# Designing a nanobody against a RidA family protein

The target is a RidA family protein from Pseudomonadota, and the sequence may be just one domain of it. The binding site is a mostly helical surface with adjoining loops.

Target: MSTAATAQGTLLFVAGQVPMRAGKPNGEDITTQTHAVIDMIRNILVRHGCSLSDIVKTTIWLTDARDYPAFNSAYAAHFCTDAPARSTVISQLIAPVKIEMEAIAVLPNSP

Starting nanobody: QVQLVESGGGLVQAGGSLRLSCTASGRTSGFKYVAWFRQAPGKEREFLATVNWSSGSTYYMDSVKGRFTISRDKGKNTVYLQMDSLKPEDTAVYYCTAIDRSDPSVLYWGQGTQVTVSS

Here is the predicted structure of the unmutated complex.
């Protein structure tokens, strides 16, 4: 987790993702839901020519503070170098899931 | 203390199969989840699949669903990744990782095993 990140270029704002599939939570607990929501963000980034390494900021809403250690371990597995600046807070969510996540990425320059 | 050791990597022709193993050594209170990641040269680390150690429930990334199967053997303290219908783009270093059962803030990593798929 970085204390700060700098970036220049066109910003891509990824709307808050919730780990739902076919109207149901995708994942039985916080660990699998964290993988699921990051996978959804990755899929959106790919459509815009980006990858997780292009993310500069993430925001995470959790419904239960007791889930933080397991969330953090699952999250860290995806962001092992040059991790984005991150905010993690507790909130109720509209969807019946344990986590919501959004991201800001910087589009890579064209070759 | 706890080490994860991957094995089973190697060179295989396209269309072939490999079975990777991830064995834990040292003391552990057990695992909550064990996962496989891979990293191809010049690419970011990519999540592939995870298994709930207790229940055996699995989750797969769509790109490997149907070709890769994750499973575990509690008696051997081992997780497997069966990789079928291998393609040159599956060439990567494959890593296992595990979340500790008693302390979910503890994440273990293996050192990786190389898989090379030739055309």
């Amino acid at each position: 987790m970085s204390t700060a990140a700098t970036a220049q270029g066109t910003l891509l704002f990824v709307a808050g993702q919730v780990p739902m599939r076919a109207g149901k939570p995708n994942g039985e607990d916080i660990t699998t839901q964290t993988h699921a929501v990051i996978d959804m963000i990755r899929n959106i980034l790919v459509r815009h020519g980006c990858s997780l390494s292009d993310i500069v900021k993430t925001t995470i809403w959790l419904t239960d503070a007791r889930d933080y250690p397991a969330f953090n371990s699952a999250y860290a597995a995806h962001f092992c170098t040059d991790a984005p600046a991150r905010s993690t807070v507790i909130s109720q969510l509209i969807a019946p899931v344990k986590i919501e996540m959004e991201a800001i990425a910087v589009l890579p320059n064209s070759p | 203390q706890v080490q994860l050791v991957e094995s089973g990597g190697g060179l295989v022709q396209a269309g072939g199969s490999l079975r990777l193993s991830c064995t834990a050594s040292g003391r552990t209170s057990g695992f909550k989840y064990v996962a496989w990641f891979r990293q191809a040269p010049g690419k970011e680390r990519e999540f592939l699949a995870t298994v709930n150690w207790s229940s055996g429930s699995t989750y797969y990334m769509d790109s490997v669903k149907g070709r890769f199967t994750i499973s575990r053997d509690k008696g051997k303290n081992t997780v497997y990744l069966q990789m079928d219908s291998l393609k040159p783009e599956d060439t990567a270093v494959y890593y296992c990782t595990a979340i500790d059962r008693s302390d979910p803030s503890v994440l273990y990593w293996g050192q990786g095993t190389q898989v090379t798929v030739s055309s």

Numbering is sequential along each chain rather than by an antibody scheme. All complexes here are modeled, and every binding outcome is a prediction, not a measurement.

The nanobody's CDR1 and CDR2 meet the target's stretch from E28 to A36, while CDR3 lies along P69 to A77. Framework residues F37, F47 and W109 add packing around target H35, A77 and H78. Each mutant is compared with the working design, the best so far.

## K32->R + I99->L

Binder K32 in CDR1 grazes target D29, and I99 in CDR3 packs against S73. In this mutant, the predicted interaction is weakened. No reliable pose emerges, so contacts cannot explain why two conservative substitutions cost binding in the model.

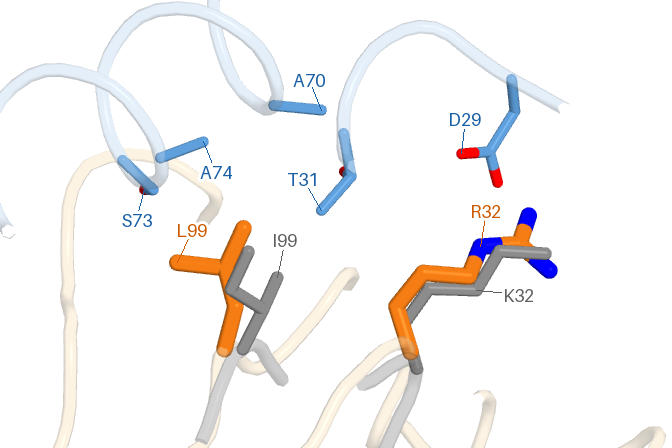
K32->R and I99->L, laid onto the earlier pose near target D29, T31, A70, S73 and A74, with old side chains gray, new ones orange and target residues blue. Each close-up shows one of several predicted models, with close polar atoms joined by dashes; the text goes by what most predictions agree on, which may be fewer bonds.

## Y33->D + L107->V

Binder Y33 in CDR1 hydrogen-bonds to target E28 and D29 and packs on D29, T31 and T32. L107 in CDR3 rests on S73 and A77. Predicted binding for this mutant is far stronger, and it becomes the working design.

D33 hydrogen-bonds to target H35, while V107 keeps only S73. Binder S105 loses a backbone hydrogen bond to S73, but CDR2 gains contacts: T50 with H35, N52 with D29 and S55 with E28. Removing the bulky ring may let CDR2 settle closer, though either substitution could contribute.

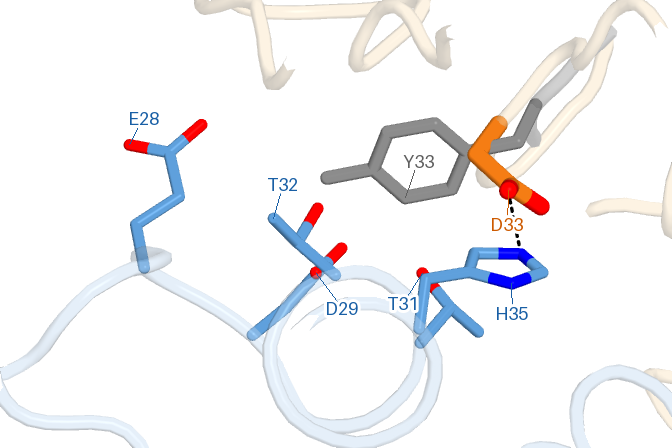
Y33->D with target E28, D29, T31, T32 and H35.

## T50->V + I99->P

Binder T50 in CDR2 packs on target H35, and I99 now touches T31, S73 and A74. According to the prediction, these substitutions make the binder worse at holding the target.

V50 still meets H35, but P99 reaches only S73. Binder D33 gains contact with T31 but sits near the like-charged D29, and the links from S55 to E28, R45 to C80 and P104 to A70 disappear. Proline probably cannot bridge the two target helices as isoleucine does.

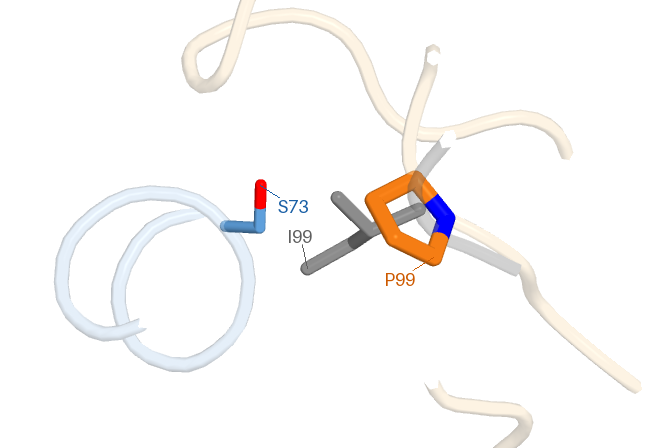
I99->P beside target S73, with the old binder laid onto the new pose.

## T97->V + S105->G

In the binder's CDR3, T97 has no lasting target contact and S105 only brushes P69 and S73. The modeled interaction is greatly weakened, and the mutant finds no dependable pose. Such light contacts do not explain this, but glycine may loosen the loop.

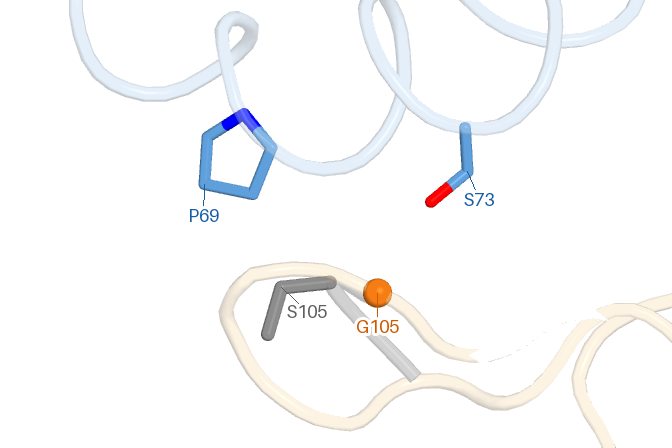
S105->G near target P69 and S73.

## Y59->F + I99->G

Binder Y59 in CDR2 packs on target N26, T32, A36 and D39 and hydrogen-bonds to D39. I99 spans T31, S73 and A74. Binding is computed to be weaker than that of the working design.

F59 keeps the other packing but loses D39, which binder M61 now touches, and G99 makes no steady contact. CDR2 also loses its links from T50 to H35, N52 to D29 and S55 to E28. The missing hydroxyl and the gap at position 99 are both plausible causes.

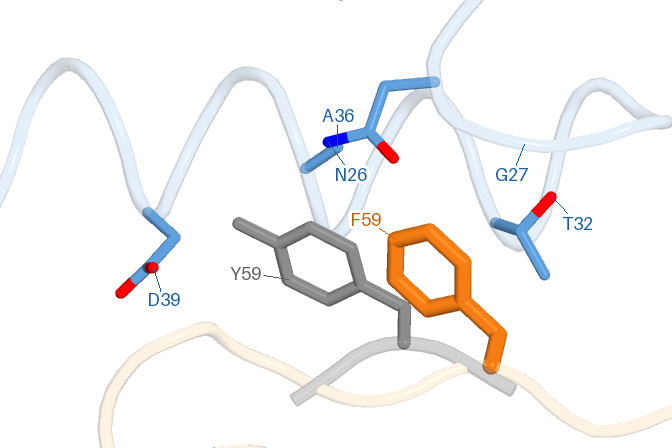
Y59->F with target N26, G27, T32, A36 and D39.

## A35->S + S55->A

Binder A35 in CDR1 lightly touches target H35, and S55 in CDR2 hydrogen-bonds to E28. The prediction is a poorer hold on the target. S35 remains marginal, while A55 has no hydroxyl to offer the carboxylate, making that lost bond the likelier cause.

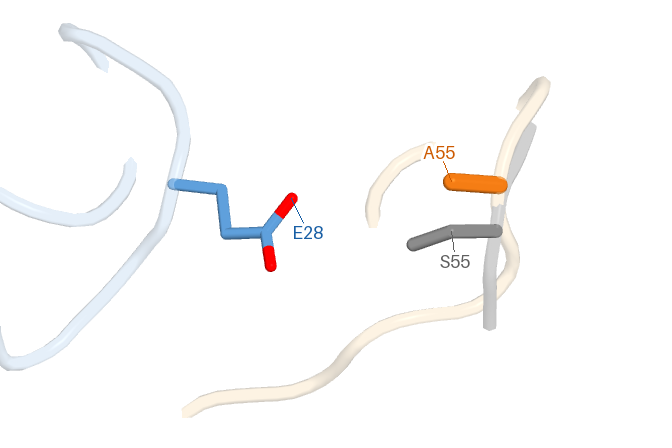
S55->A beside target E28.

## S57->R + P104->M

Binder S57 in CDR2 skims target E28. P104 in CDR3 packs on P69 and A70, and its backbone hydrogen-bonds to S73. In this mutant, the predicted interaction is much weakened, with no trustworthy pose. Proline restricts the backbone, so replacing it may cost the loop its fit against the helix.

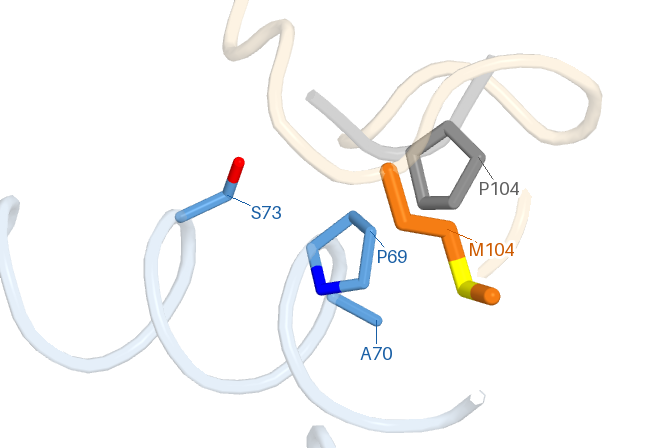
P104->M, laid onto the earlier pose beside target P69, A70 and S73.

## N52->R + P104->W

Binder N52 in CDR2 hydrogen-bonds to target E28 and D29, and P104 sits against P69, A70 and S73. Expected binding is far weaker than the working design's, and placement is uncertain. Arginine suits the acidic loop in charge but may be too long, and the proline is again missing.

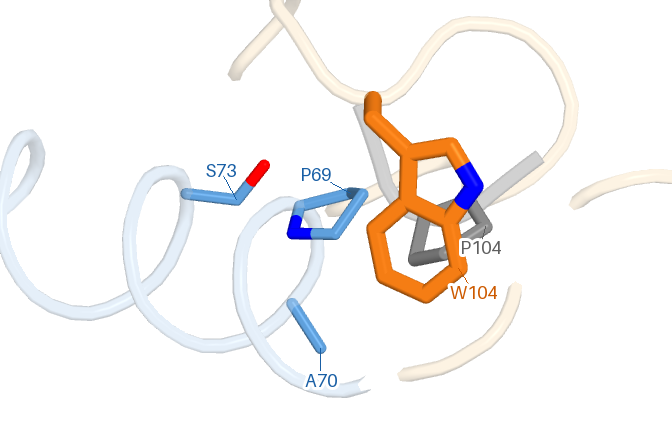
P104->W near target P69, A70 and S73.

## Y59->V + V107->P

Binder Y59 covers target N26, T32, A36 and D39, while V107 packs on S73. The model makes this binder much worse at holding the target and gives no convincing pose. Valine lacks tyrosine's reach and hydroxyl, and proline may distort the end of CDR3.

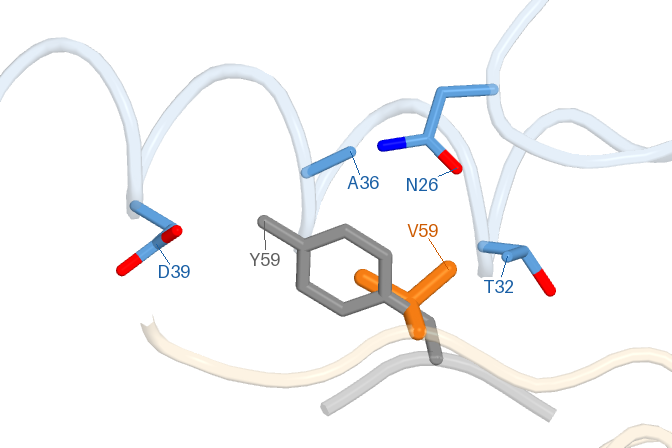
Y59->V with target N26, T32, A36 and D39.

## A35->V + Y59->I

Binder A35 just reaches target H35, and Y59 supplies broad packing and the bond to D39. The computed interaction is sharply weakened, without a settled pose. Together with the phenylalanine and valine mutants, this suggests that hydrophobicity alone is insufficient at position 59, although each carries a second substitution.

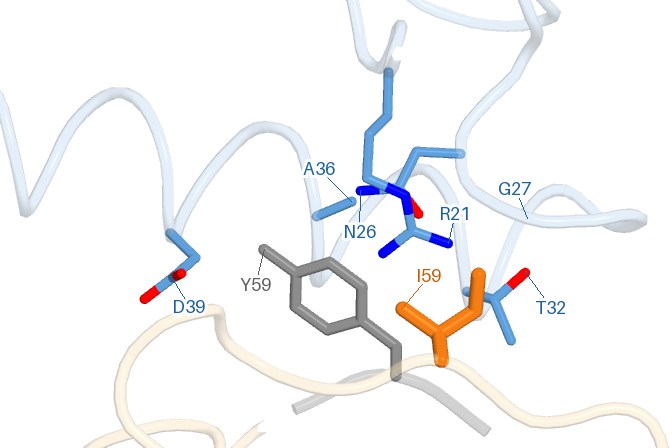
Y59->I among target R21, N26, G27, T32, A36 and D39.

## K32->Y + N52->S

Binder K32 now packs on target A70, and N52 bonds to E28 and D29. Predicted binding is far stronger than that of the working design, so both substitutions are carried forward.

Y32 packs on D29, T31 and A70. S52 keeps the bond to E28, and binder R101 gains a salt bridge with D29, outweighing, it seems, the lost contacts of E44 with target S51 and Y59 with T32. The ring may fill this space better than lysine or arginine, while the smaller serine may free D29 for R101. Their separate effects are unknown.

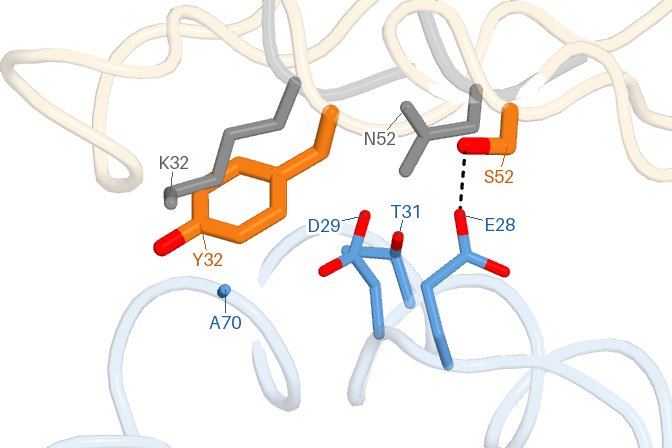
K32->Y and N52->S with target E28, D29, T31 and A70.

## T50->V + S105->G

Binder T50 lies against target H35, and S105 grazes P69 and S73. The prediction is a much poorer hold, with no reliable pose. Valine matches threonine in size, so the missing hydroxyl may matter, as may a more flexible CDR3.

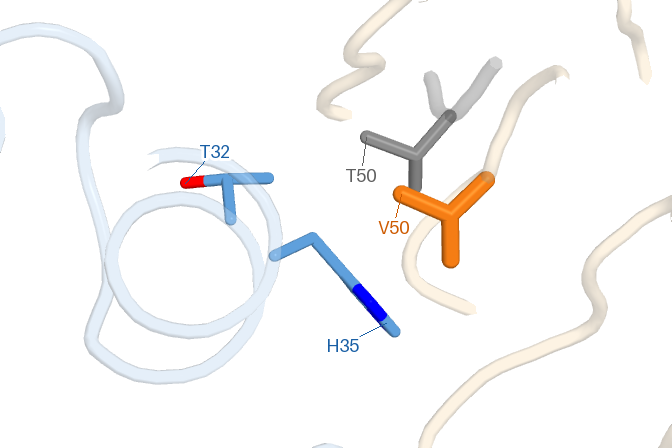
T50->V near target T32 and H35.

## S54->D + S105->G

Binder S54 in CDR2 brushes target E28 and D29, and S105 is at the edge of P69 and S73. In this mutant, the modeled interaction is greatly weakened.

The pose shifts. G105 gains a backbone hydrogen bond to S73, but D54 makes no lasting contact, Y32 leaves D29 and T31, and F37 leaves H35. The acidic loop may repel the new aspartate, though the other S105->G mutants fare as poorly without it.

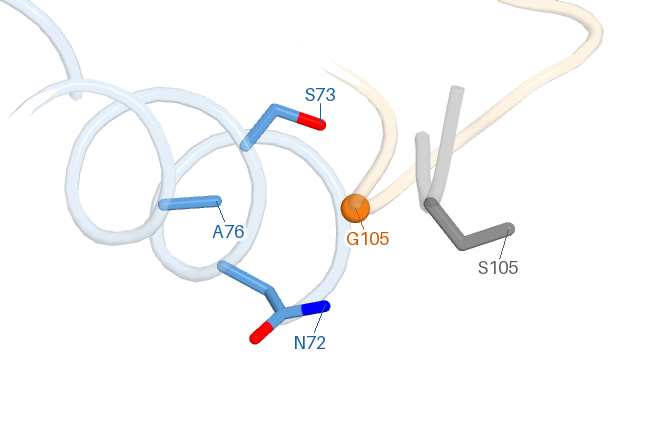
S105->G near target N72, S73 and A76, with the old binder laid onto the new pose.

## T50->V + W53->E

Binder T50 packs on target H35, whereas W53 in CDR2 has no steady target contact. Binding is computed to be far weaker, and the pose is unresolved. Glutamate adds negative charge to a loop facing E28 and D29, but T50->V could also be responsible.

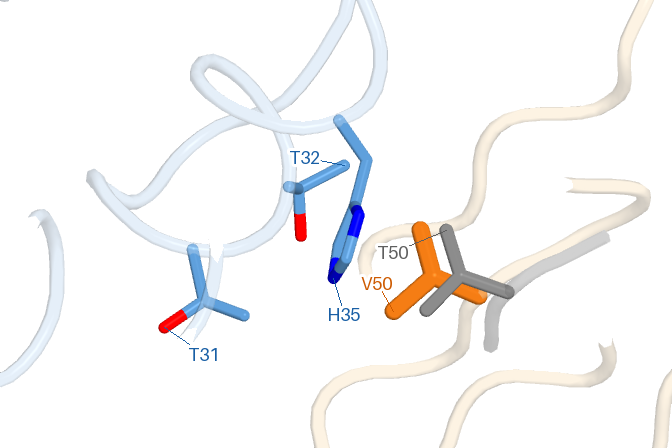
T50->V with target T31, T32 and H35.

## S52->F + R101->W

Binder S52 hydrogen-bonds to target E28, and R101 in CDR3 forms the salt bridge with D29. These substitutions are predicted to make the binder much worse at holding the target, and no credible pose is found. Two bulky aromatics are probably poor replacements for the polar partners of these carboxylates.

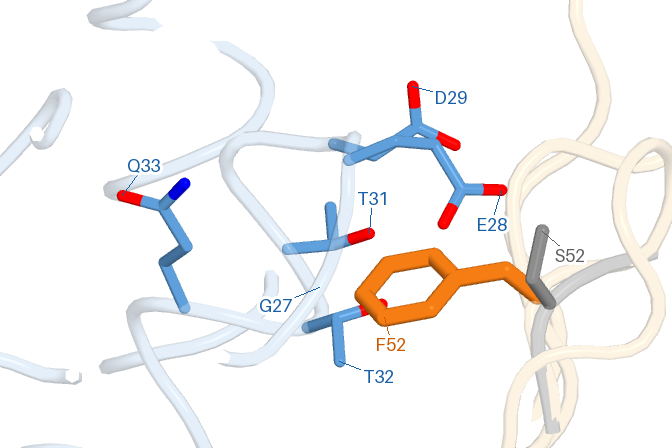
S52->F, laid onto the earlier pose beside target G27 through Q33.

## I99->N + S105->L

Binder I99 packs on target T31, S73 and A74, while S105 lightly meets P69 and S73. The predicted interaction is severely weakened, leaving no dependable pose. Every mutant replacing I99, even with leucine, falls behind, hinting that isoleucine's particular shape matters. Leucine at 105 may also crowd the helix.

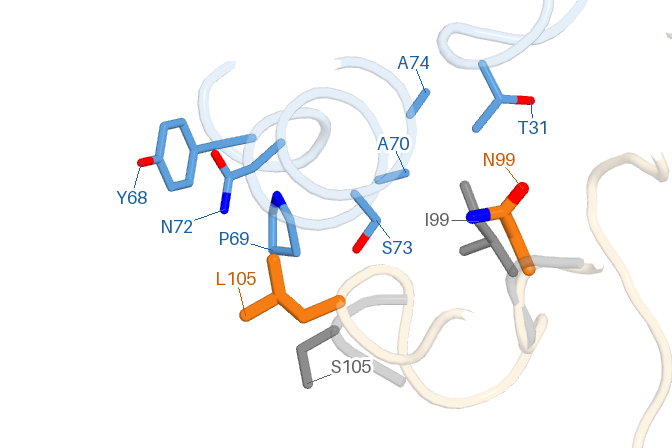
I99->N and S105->L, laid onto the earlier pose near target T31, P69, A70, S73 and A74.

## G30->S + D100->S

Neither binder G30 in CDR1 nor D100 in CDR3 makes steady target contact. Expected binding is on par with that of the working design, which is retained. Both serines stay off the target, probably explaining the tolerance, although S105 gains a backbone hydrogen bond to S73.

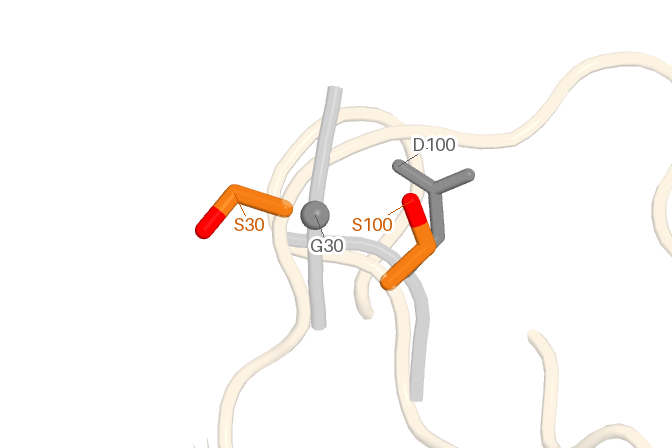
G30->S and D100->S, with no target residue close enough to be drawn.

## T50->V + S55->K

Binder T50 touches target H35, and S55 bonds to E28. The model gives a far poorer hold and no secure pose. Lysine complements glutamate in charge but may not fit where serine does. All T50->V mutants do worse, though none tests it alone.

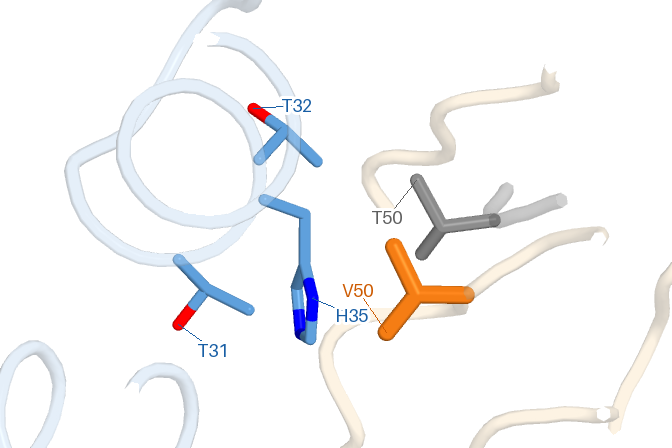
T50->V beside target T31, T32 and H35.

## What this target wants from a binder

The best design carries K32->Y + Y33->D + N52->S + L107->V. It is predicted to bind far better than the starting nanobody, with moderate confidence in the modeled interface.

Final nanobody: QVQLVESGGGLVQAGGSLRLSCTASGRTSGFYDVAWFRQAPGKEREFLATVSWSSGSTYYMDSVKGRFTISRDKGKNTVYLQMDSLKPEDTAVYYCTAIDRSDPSVVYWGQGTQVTVSS

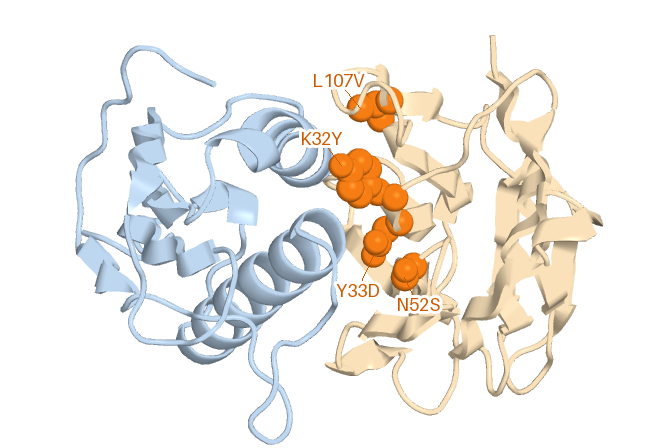
The final complex, with the target pale blue, the binder pale orange and side chains that differ from the start as orange spheres.

Because all substitutions come in pairs, single-position preferences are inferences. At the target's acidic loop, the predictions favor small hydrogen-bonding residues at binder positions 52 and 55 for E28, and R101 for D29. They favor an aromatic at 32, spanning D29, T31 and A70, and a short polar residue at 33, where aspartate ends up bonding to T31 and T32 despite the nearby charge of D29.

Along the helices, they favor keeping T50 against H35, Y59 with both its ring and its hydroxyl for D39, and I99 bridging T31, S73 and A74. P104, S105 and the compact V107 suit the surface around P69 to S73, while framework F37, F47 and W109 pack around H35, A77 and H78.

The predictions argue against bulky or long side chains at 52 and 55, extra acids at 53 and 54, and glycine or new prolines at the CDR3 positions tried.